# Binding the exposed strands and loops of a VOC family protein

This site on a VOC family protein from the Terrabacteria group sets greasy methionine, proline and phenylalanine side chains beside an acidic loop. A binder has to cover the nonpolar surface while leaving polar groups with either water or a partner. All structures and binding outcomes described here are computed, and none is measured.

Target sequence: MPNPVVHFEVQSNDAEKSKAFFREVFGWNISDAPMPGGMTYGVVDTQTESGINGGIGPSFTDETCVAFYIEVDDLQAYLDKAVAAGGQVLMPVTVIPGAVTMAFFSDPAGAAVGLVASETPPAE

Starting minibinder, 78 residues: GSYYVYSVFNMREPGLDADAVSISLKDGVVTVTVNGETLDEDDYKVVGEYEEEDYYYLLVFFKYNGKKYMAAARKKKQ

In silico complex, binder last:
């Protein structure tokens, strides 16, 4: 019962510049979706037969970073498993209204990785 | 009124205990207190507001002890 990587994320301190770059260089289709507070999230469809899709959105910490998300059926249980294996919680299980429930952890070497629940996808 | 802070995070290092952060909104003014210390207005910003059927939500960016955080909070509608 392995858990798949289902979403990559570019957390950009200049998300519009990042979207333009990935559209130009890699031909990604990026559609803006609203976020709370009037911000937008770039929903990425790479338009490929294999691989994964993702997003390009704002970084709230002034640092541009890349993360990926692993889908699990119980966010708290997998956060607990990550900690027991030597990781640290970076973001507890958090409901983001109108979007997703998620969490983040770091592995023992400091790699930050997201978790998302197997849940109802956003409408359309 | 006081908002219930349910998550405080940074995504790159461990966040603060949500119990250490208080957020209130009165007369259009948001106030953020961390570990009993009220932050200057220059050290925080509301970056998201969302309304659901039963709750108001805030996302608040703040700086504290040289680090940057996001707080997610909600308040039940009357």
């Amino acid at each position: 019962m392995p858990n798949p990587v289902v979403h990559f994320e570019v957390q950009s301190n200049d998300a519009e510049k990042s979207k333009a770059f990935f559209r130009e260089v890699f031909g990604w289709n990026i559609s803006d979706a609203p976020m709370p507070g009037g911000m937008t999230y770039g929903v990425v469809d790479t338009q490929t037969e294999s691989g994964i899709n993702g997003g390009i959105g704002p970084s709230f910490t002034d640092e541009t970073c890349v993360a990926f998300y692993i889908e699990v059926d119980d966010l708290q249980a997998y956060l607990d498993k990550a900690v027991a294996a030597g990781g640290q919680v970076l973001m507890p299980v958090t409901v983001i209204p109108g979007a997703v429930t998620m969490a983040f952890f770091s592995d023992p070497a400091g790699a930050a990785v997201g978790l998302v629940a197997s849940e109802t996808p956003p409408a359309e | 009124g006081s908002y219930y802070v349910y998550s405080v995070f940074n995504m790159r290092e461990p966040g603060l205990d949500a119990d250490a952060v208080s957020i209130s909104l009165k007369d259009g003014v948001v106030t953020v207190t961390v570990n009993g210390e009220t932050l200057d207005e220059d050290d925080y910003k509301v970056v998201g507001e969302y309304e659901e059927e039963d709750y108001y939500y805030l996302l608040v960016f703040f700086k504290y002890n040289g680090k940057k955080y996001m707080a997610a909070a909600r308040k039940k509608k009357q």

The binder's first strand lies against target Met91 and Thr94, while its fourth and fifth strands meet target Pro36 and Pro97. Its sixth strand and the loop after its first reach the target's acidic loop, Phe60 to Glu63. Each variant is made from the running best and compared with it.

## The first strand and its neighbours

The variant with p.Phe9Leu and p.Glu13Phe ranks lower than the starting design. Binder Phe9 rests on target Met91, whereas loop residue Glu13 only grazes target Leu90. The variant cannot be placed reliably; losing the ring at position 9 may be responsible, but the two swaps are not separated.

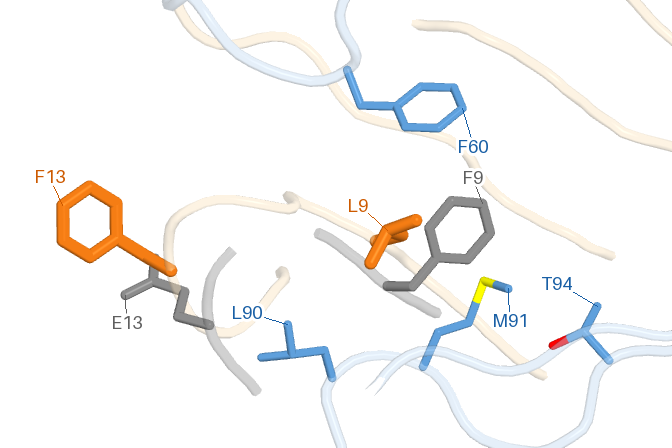
Swaps p.Phe9Leu and p.Glu13Phe near target Leu90 and Met91, with old side chains gray, new ones orange and target residues blue. Throughout, dashed lines are the polar contacts of just the one model drawn; the description keeps to bonds found in a majority of the models.

On its own, p.Glu13Gln is predicted to be harmless. Glutamine brushes target Leu90 just as glutamate does, suggesting that this charge matters little. The swap is not kept.

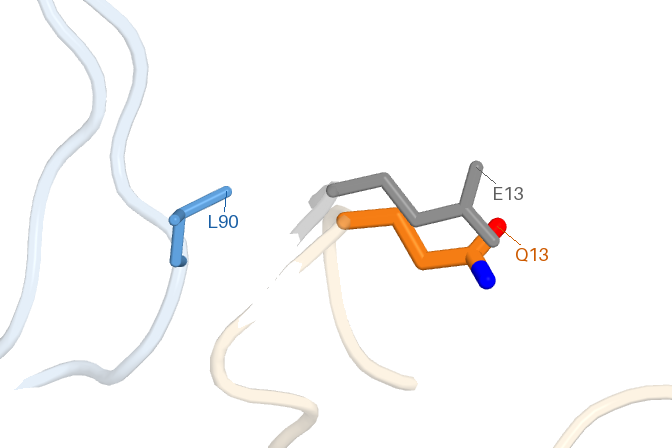
Swap p.Glu13Gln beside target Leu90.

With p.Ser7Lys, the modelled interface deteriorates. Binder Ser7 sits against target Thr94 and hydrogen-bonds to it. The lysine variant has no dependable pose, perhaps because a long, charged chain cannot reproduce such a close contact.

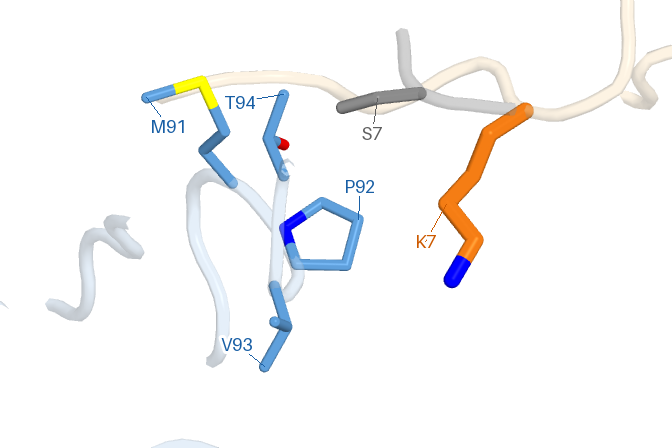
Swap p.Ser7Lys with target Met91 to Thr94.

At the same position, p.Ser7Val scores below the running best. Valine generally suits strands, but it has no hydroxyl to offer target Thr94, which may explain why the binder's placement becomes uncertain.

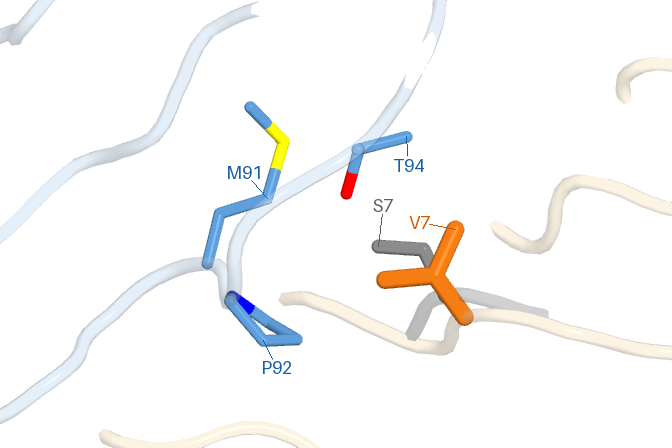
Swap p.Ser7Val facing target Met91, Pro92 and Thr94.

Combining p.Phe9Tyr, p.Met11Ala, p.Tyr50Leu and p.Met70Ala weakens the modelled interaction. Beforehand, binder Phe9 and Met11 share target Met91, and Met11 also reaches target Phe104. Binder Tyr50 covers target Pro36 and Pro97, and binder Met70 meets target Phe60. The alanines plausibly remove useful packing, though without a trustworthy pose no single swap can be blamed.

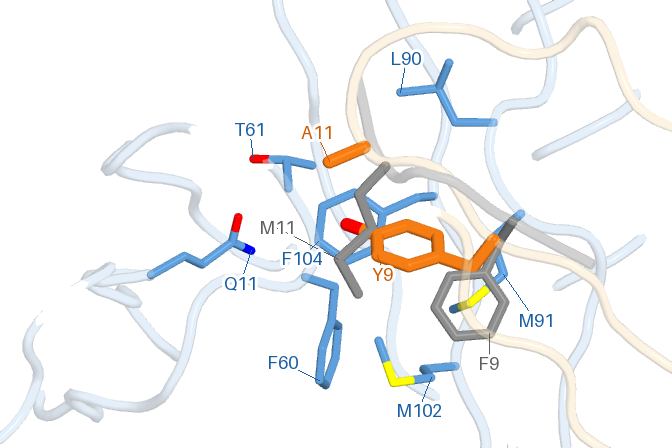
Swaps p.Met11Ala and p.Phe9Tyr among target Phe60, Met91 and Phe104.

The variant carrying p.Tyr6Phe ranks higher and becomes the running best. This first-strand ring stays against target Thr94 but gives up its hydrogen bond to the backbone of target Val95. Elsewhere, binder Tyr50 gains target Ile96 and Ala99 as neighbours, and binder Tyr57 also reaches Ile96. Removing the hydroxyl may let the sheet settle into better nonpolar packing.

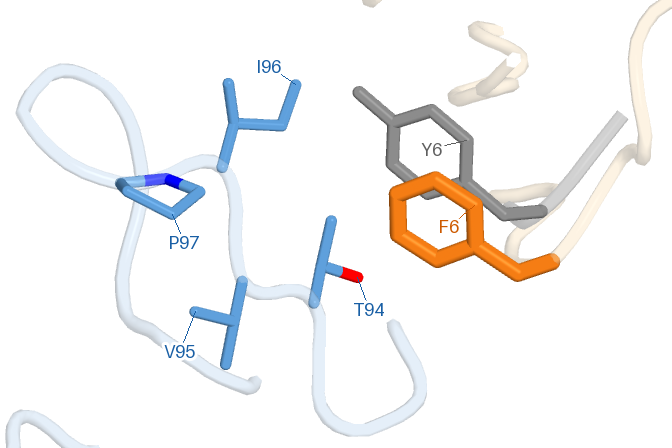
Swap p.Tyr6Phe alongside target Thr94 to Pro97.

## Contacts with the acidic loop

Together, p.Ser7Asp and p.Arg12Leu are predicted to be very harmful. Binder Ser7 hydrogen-bonds to target Thr94, and binder loop residue Arg12 leans on target Thr61. No credible complex emerges. Both swaps make the binder more negative, which could be unwelcome near an acidic loop, and losing the serine probably adds to the cost.

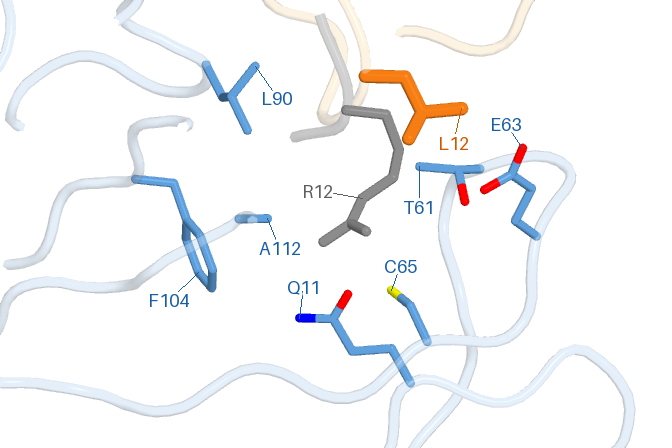
Swap p.Arg12Leu near target Thr61, Glu63 and Cys65.

The pair p.Val47Ile and p.Lys68Arg ranks about level with the running best. On the binder's fourth strand, isoleucine preserves the contact with target Met39; on the sixth, arginine preserves the salt bridge to target Asp62. Both also reach target Phe60, yet the added packing brings no evident benefit, and this variant is set aside.

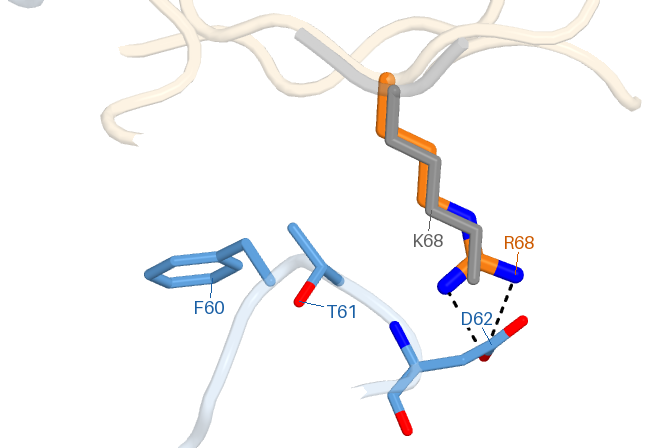
Swap p.Lys68Arg beside target Phe60, Thr61 and Asp62.

## The nonpolar face and its rim

A variant with p.Phe9Val, p.Pro14Arg, p.Val47Trp and p.Glu52Tyr scores far below the running best. The original binder residues touch target Met91, Gln88, Met39 and Pro97, respectively. Side chains change size across the whole face, and the resulting pose is too uncertain to show which change matters.

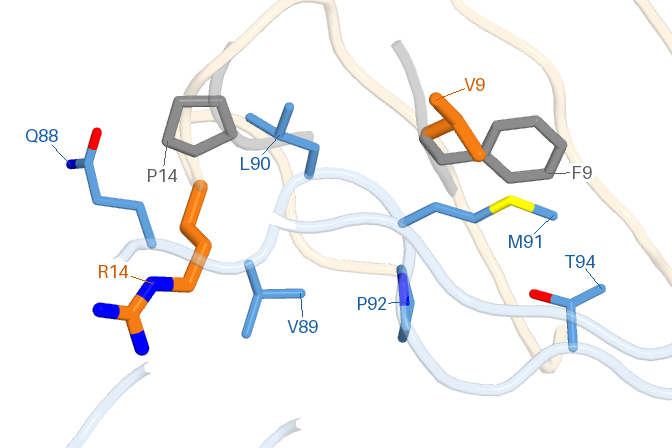
Swaps p.Phe9Val and p.Pro14Arg, laid onto the earlier design's pose, near target Gln88 and Met91.

The modelled interface deteriorates sharply with p.Ser2Glu, p.Glu13Val, p.Gly48Ser and p.Glu52Thr. Binder Ser2 has no lasting target contact, Glu13 and Gly48 merely skim target Leu90 and Pro36, and binder Glu52 lies on target Pro97. These modest contacts do not explain so large a loss, and the new side chains cannot be located with confidence.

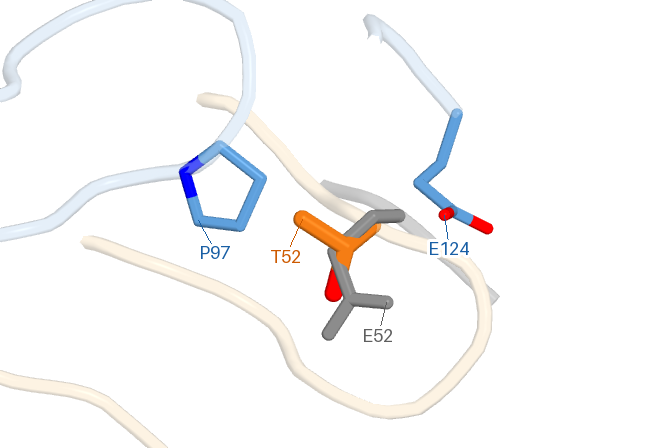
Swap p.Glu52Thr, laid onto the earlier design's pose, with target Pro97 and Glu124.

The single swap p.Leu59Met ranks far lower. In the running best, this fifth-strand leucine presses against target Ile96; with methionine, no convincing arrangement is found. Both are nonpolar, so leucine's compact, branched shape seems to be what counts.

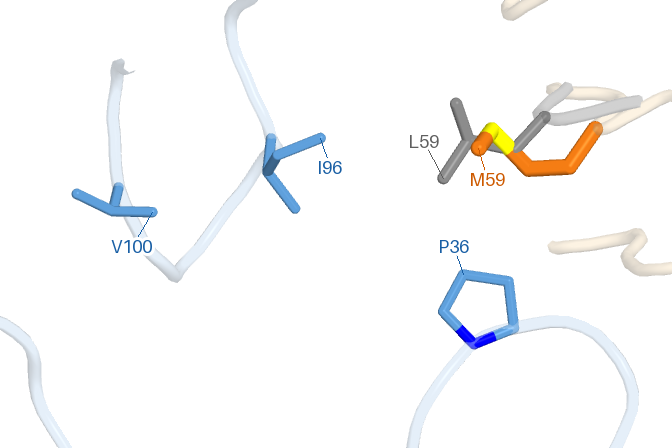
Swap p.Leu59Met among target Pro36, Ile96 and Val100.

Taken alone, p.Phe9Val makes the modelled interaction much weaker. Valine is probably too short to cover target Met91 as the binder's ring does, and the docking becomes unreliable. This swap could by itself account for the earlier result that includes it.

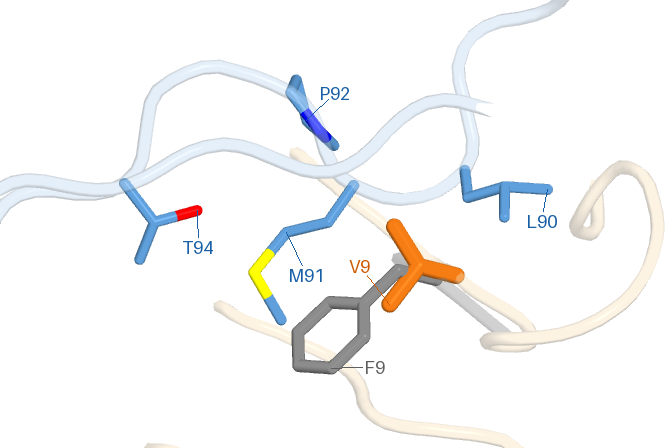
Swap p.Phe9Val facing target Leu90, Met91 and Pro92.

In the adjoining binder loop, p.Met11Val is predicted to be harmful. Methionine extends to target Phe104, while the valine variant has no settled position. A short, branched side chain may lack the reach needed here.

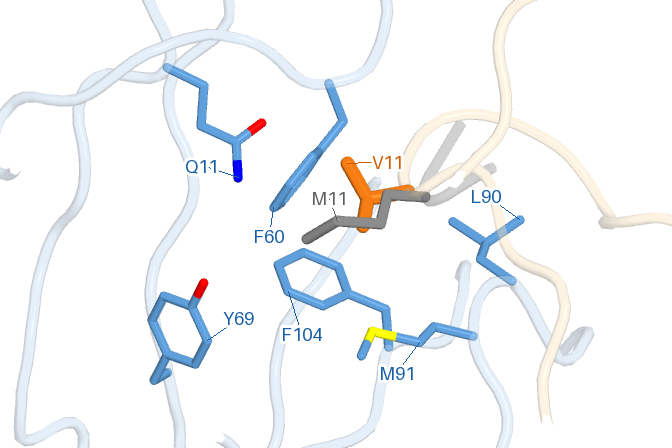
Swap p.Met11Val near target Gln11, Met91 and Phe104.

Introducing p.Glu49Trp gives a variant that scores far below the running best. Binder Glu49, on the fourth strand, makes only glancing contact with target Pro36. That contact does not account for the drop, and the model offers no firm placement for the bulky tryptophan.

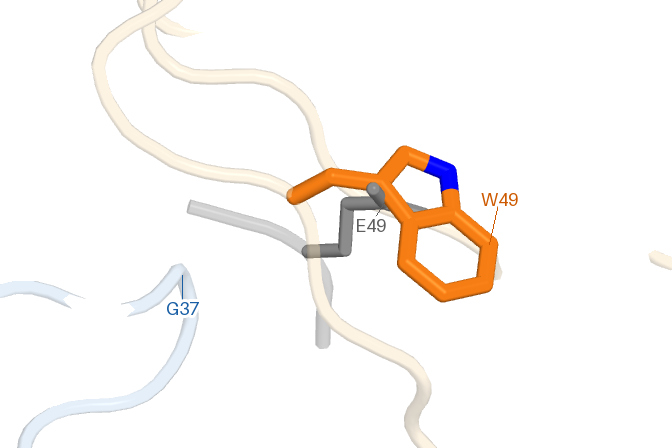
Swap p.Glu49Trp beside target Gly37.

With p.Gly48Asp and p.Glu52Asp, the design ranks lower. Binder Gly48 lies just within reach of target Pro36, and binder Glu52 rests on target Pro97. A carboxylate in place of glycine might crowd a nonpolar spot, but the pose is doubtful and neither swap is tested alone.

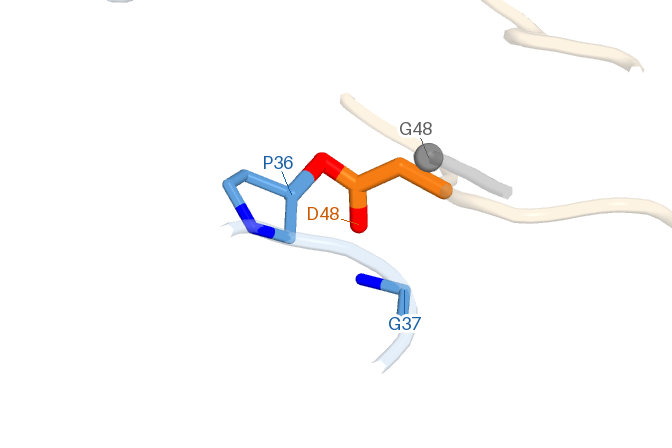
Swap p.Gly48Asp next to target Pro36 and Gly37.

Pairing p.Phe9Asn with p.Leu59Ala greatly weakens the modelled interaction. The binder side chains covering target Met91 and Ile96 become polar and very small, respectively, and no clear binding mode remains. Lost nonpolar packing is the likely cause, consistent with the single swaps at both positions.

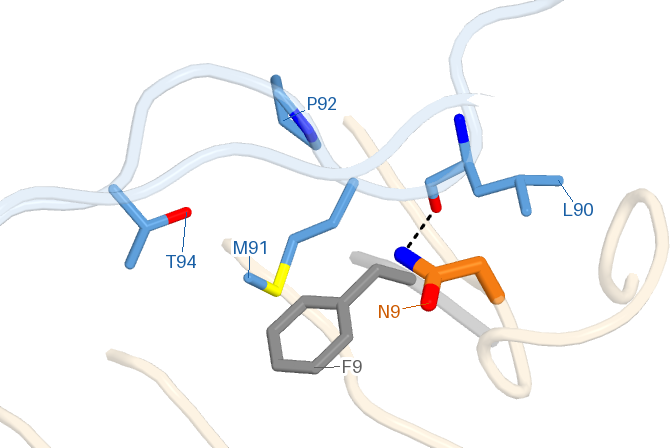
Swap p.Phe9Asn opposite target Leu90, Met91 and Pro92.

## The acidic loop and the proline patch

With p.Met11Arg, p.Glu52Ala, p.Phe61Arg and p.Lys68Arg, the modelled interface improves, and all four are carried forward. Binder position 11 leaves target Phe104 to lie on Cys65 and hydrogen-bond to the Val66 backbone. On the fifth strand, where Phe61 scarcely meets target Phe60, binder Arg61 runs along target Thr61 and Asp62, forming a salt bridge with Asp62 and a hydrogen bond to the Ser59 backbone.

Binder position 68 trades its salt bridge with target Asp62 for a hydrogen bond to that residue's backbone and contact with Glu63. Binder Ala52 lets go of target Pro97, and binder Arg12 of target Thr61, while binder Phe9 gains target Phe60, Leu90 and Phe104. Added positive charge plausibly suits the acidic loop, but the credit belongs to the group.

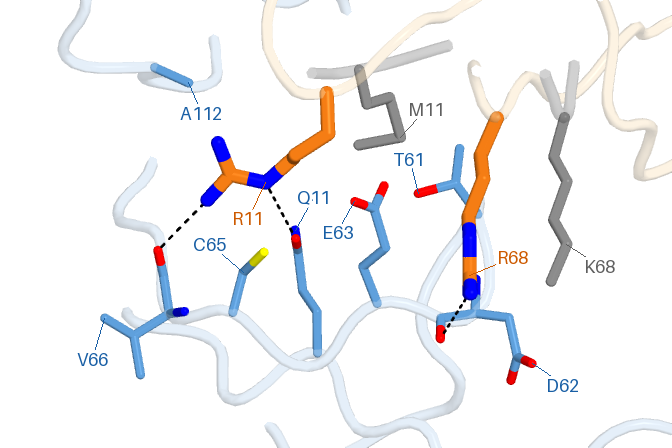
Swaps p.Met11Arg and p.Lys68Arg around target Asp62, Glu63, Cys65 and Val66.

The swap p.Arg12Asn ranks far lower than this running best. Binder Arg12 forms a salt bridge with target Glu63, whereas the shorter, neutral asparagine only brushes target Thr61, Glu63 and Leu90. The bridge from binder Arg61 to target Asp62 also disappears, suggesting that Arg12 helps hold the wider charged network in place.

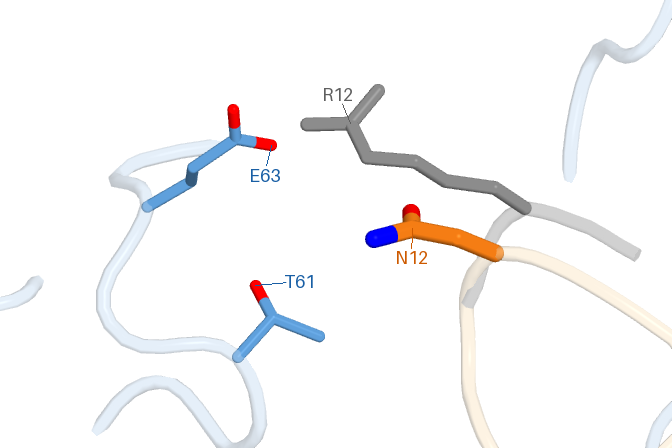
Swap p.Arg12Asn near target Thr61 and Glu63.

The variant with p.Val8Ile and p.Tyr50Ile scores above the running best, and both swaps are kept. Binder position 8 stays peripheral, adding target Met91 to its faint contacts with Leu90 and Pro92. Binder Ile50 still covers target Pro36 and Ile96 but lacks tyrosine's hydrogen bond to the Pro97 backbone, and binder Arg68 gains target Thr61. A compact aliphatic side chain may fit this patch better, although either swap could supply the benefit.

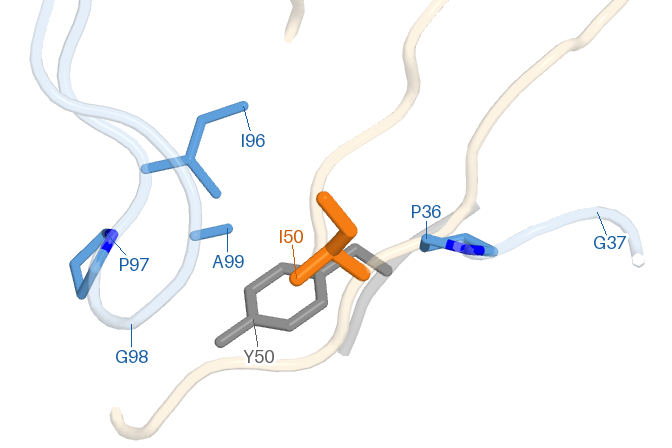
Swap p.Tyr50Ile among target Pro36, Ile96 and Pro97.

## The interface as a whole

The best design overall carries p.Tyr6Phe, p.Val8Ile, p.Met11Arg, p.Tyr50Ile, p.Glu52Ala, p.Phe61Arg and p.Lys68Arg. It ranks far higher than the start, and its interface is predicted with confidence.

Final sequence: GSYYVFSIFNRREPGLDADAVSISLKDGVVTVTVNGETLDEDDYKVVGEIEAEDYYYLLVRFKYNGKRYMAAARKKKQ

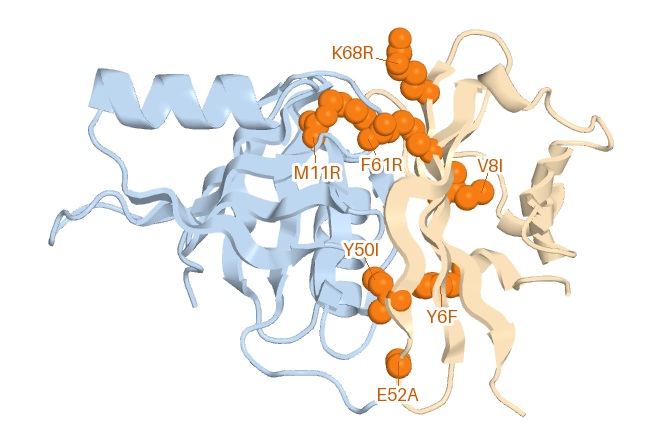
The final complex, with the target pale blue, the binder pale orange and side chains that differ from the start as orange spheres.

On the nonpolar face, the predictions favor phenylalanine at binder position 9, against target Phe60, Leu90, Met91 and Phe104, and a small serine at 7 to hydrogen-bond with target Thr94. They prefer phenylalanine to tyrosine at 6, and leucine to methionine at 59. Binder Val47, Ile50, Tyr57 and Met70 supply further greasy cover for target Met39, Pro36, Ile96, Pro97 and Phe60.

Around the acidic loop, they favor long, positive side chains: most clearly binder Arg12 for target Glu63, along with Arg11, Arg61 and Arg68 as a group. They argue against shrinking positions 9, 11 or 12, replacing Ser7 or Leu59, and placing tryptophan at 49.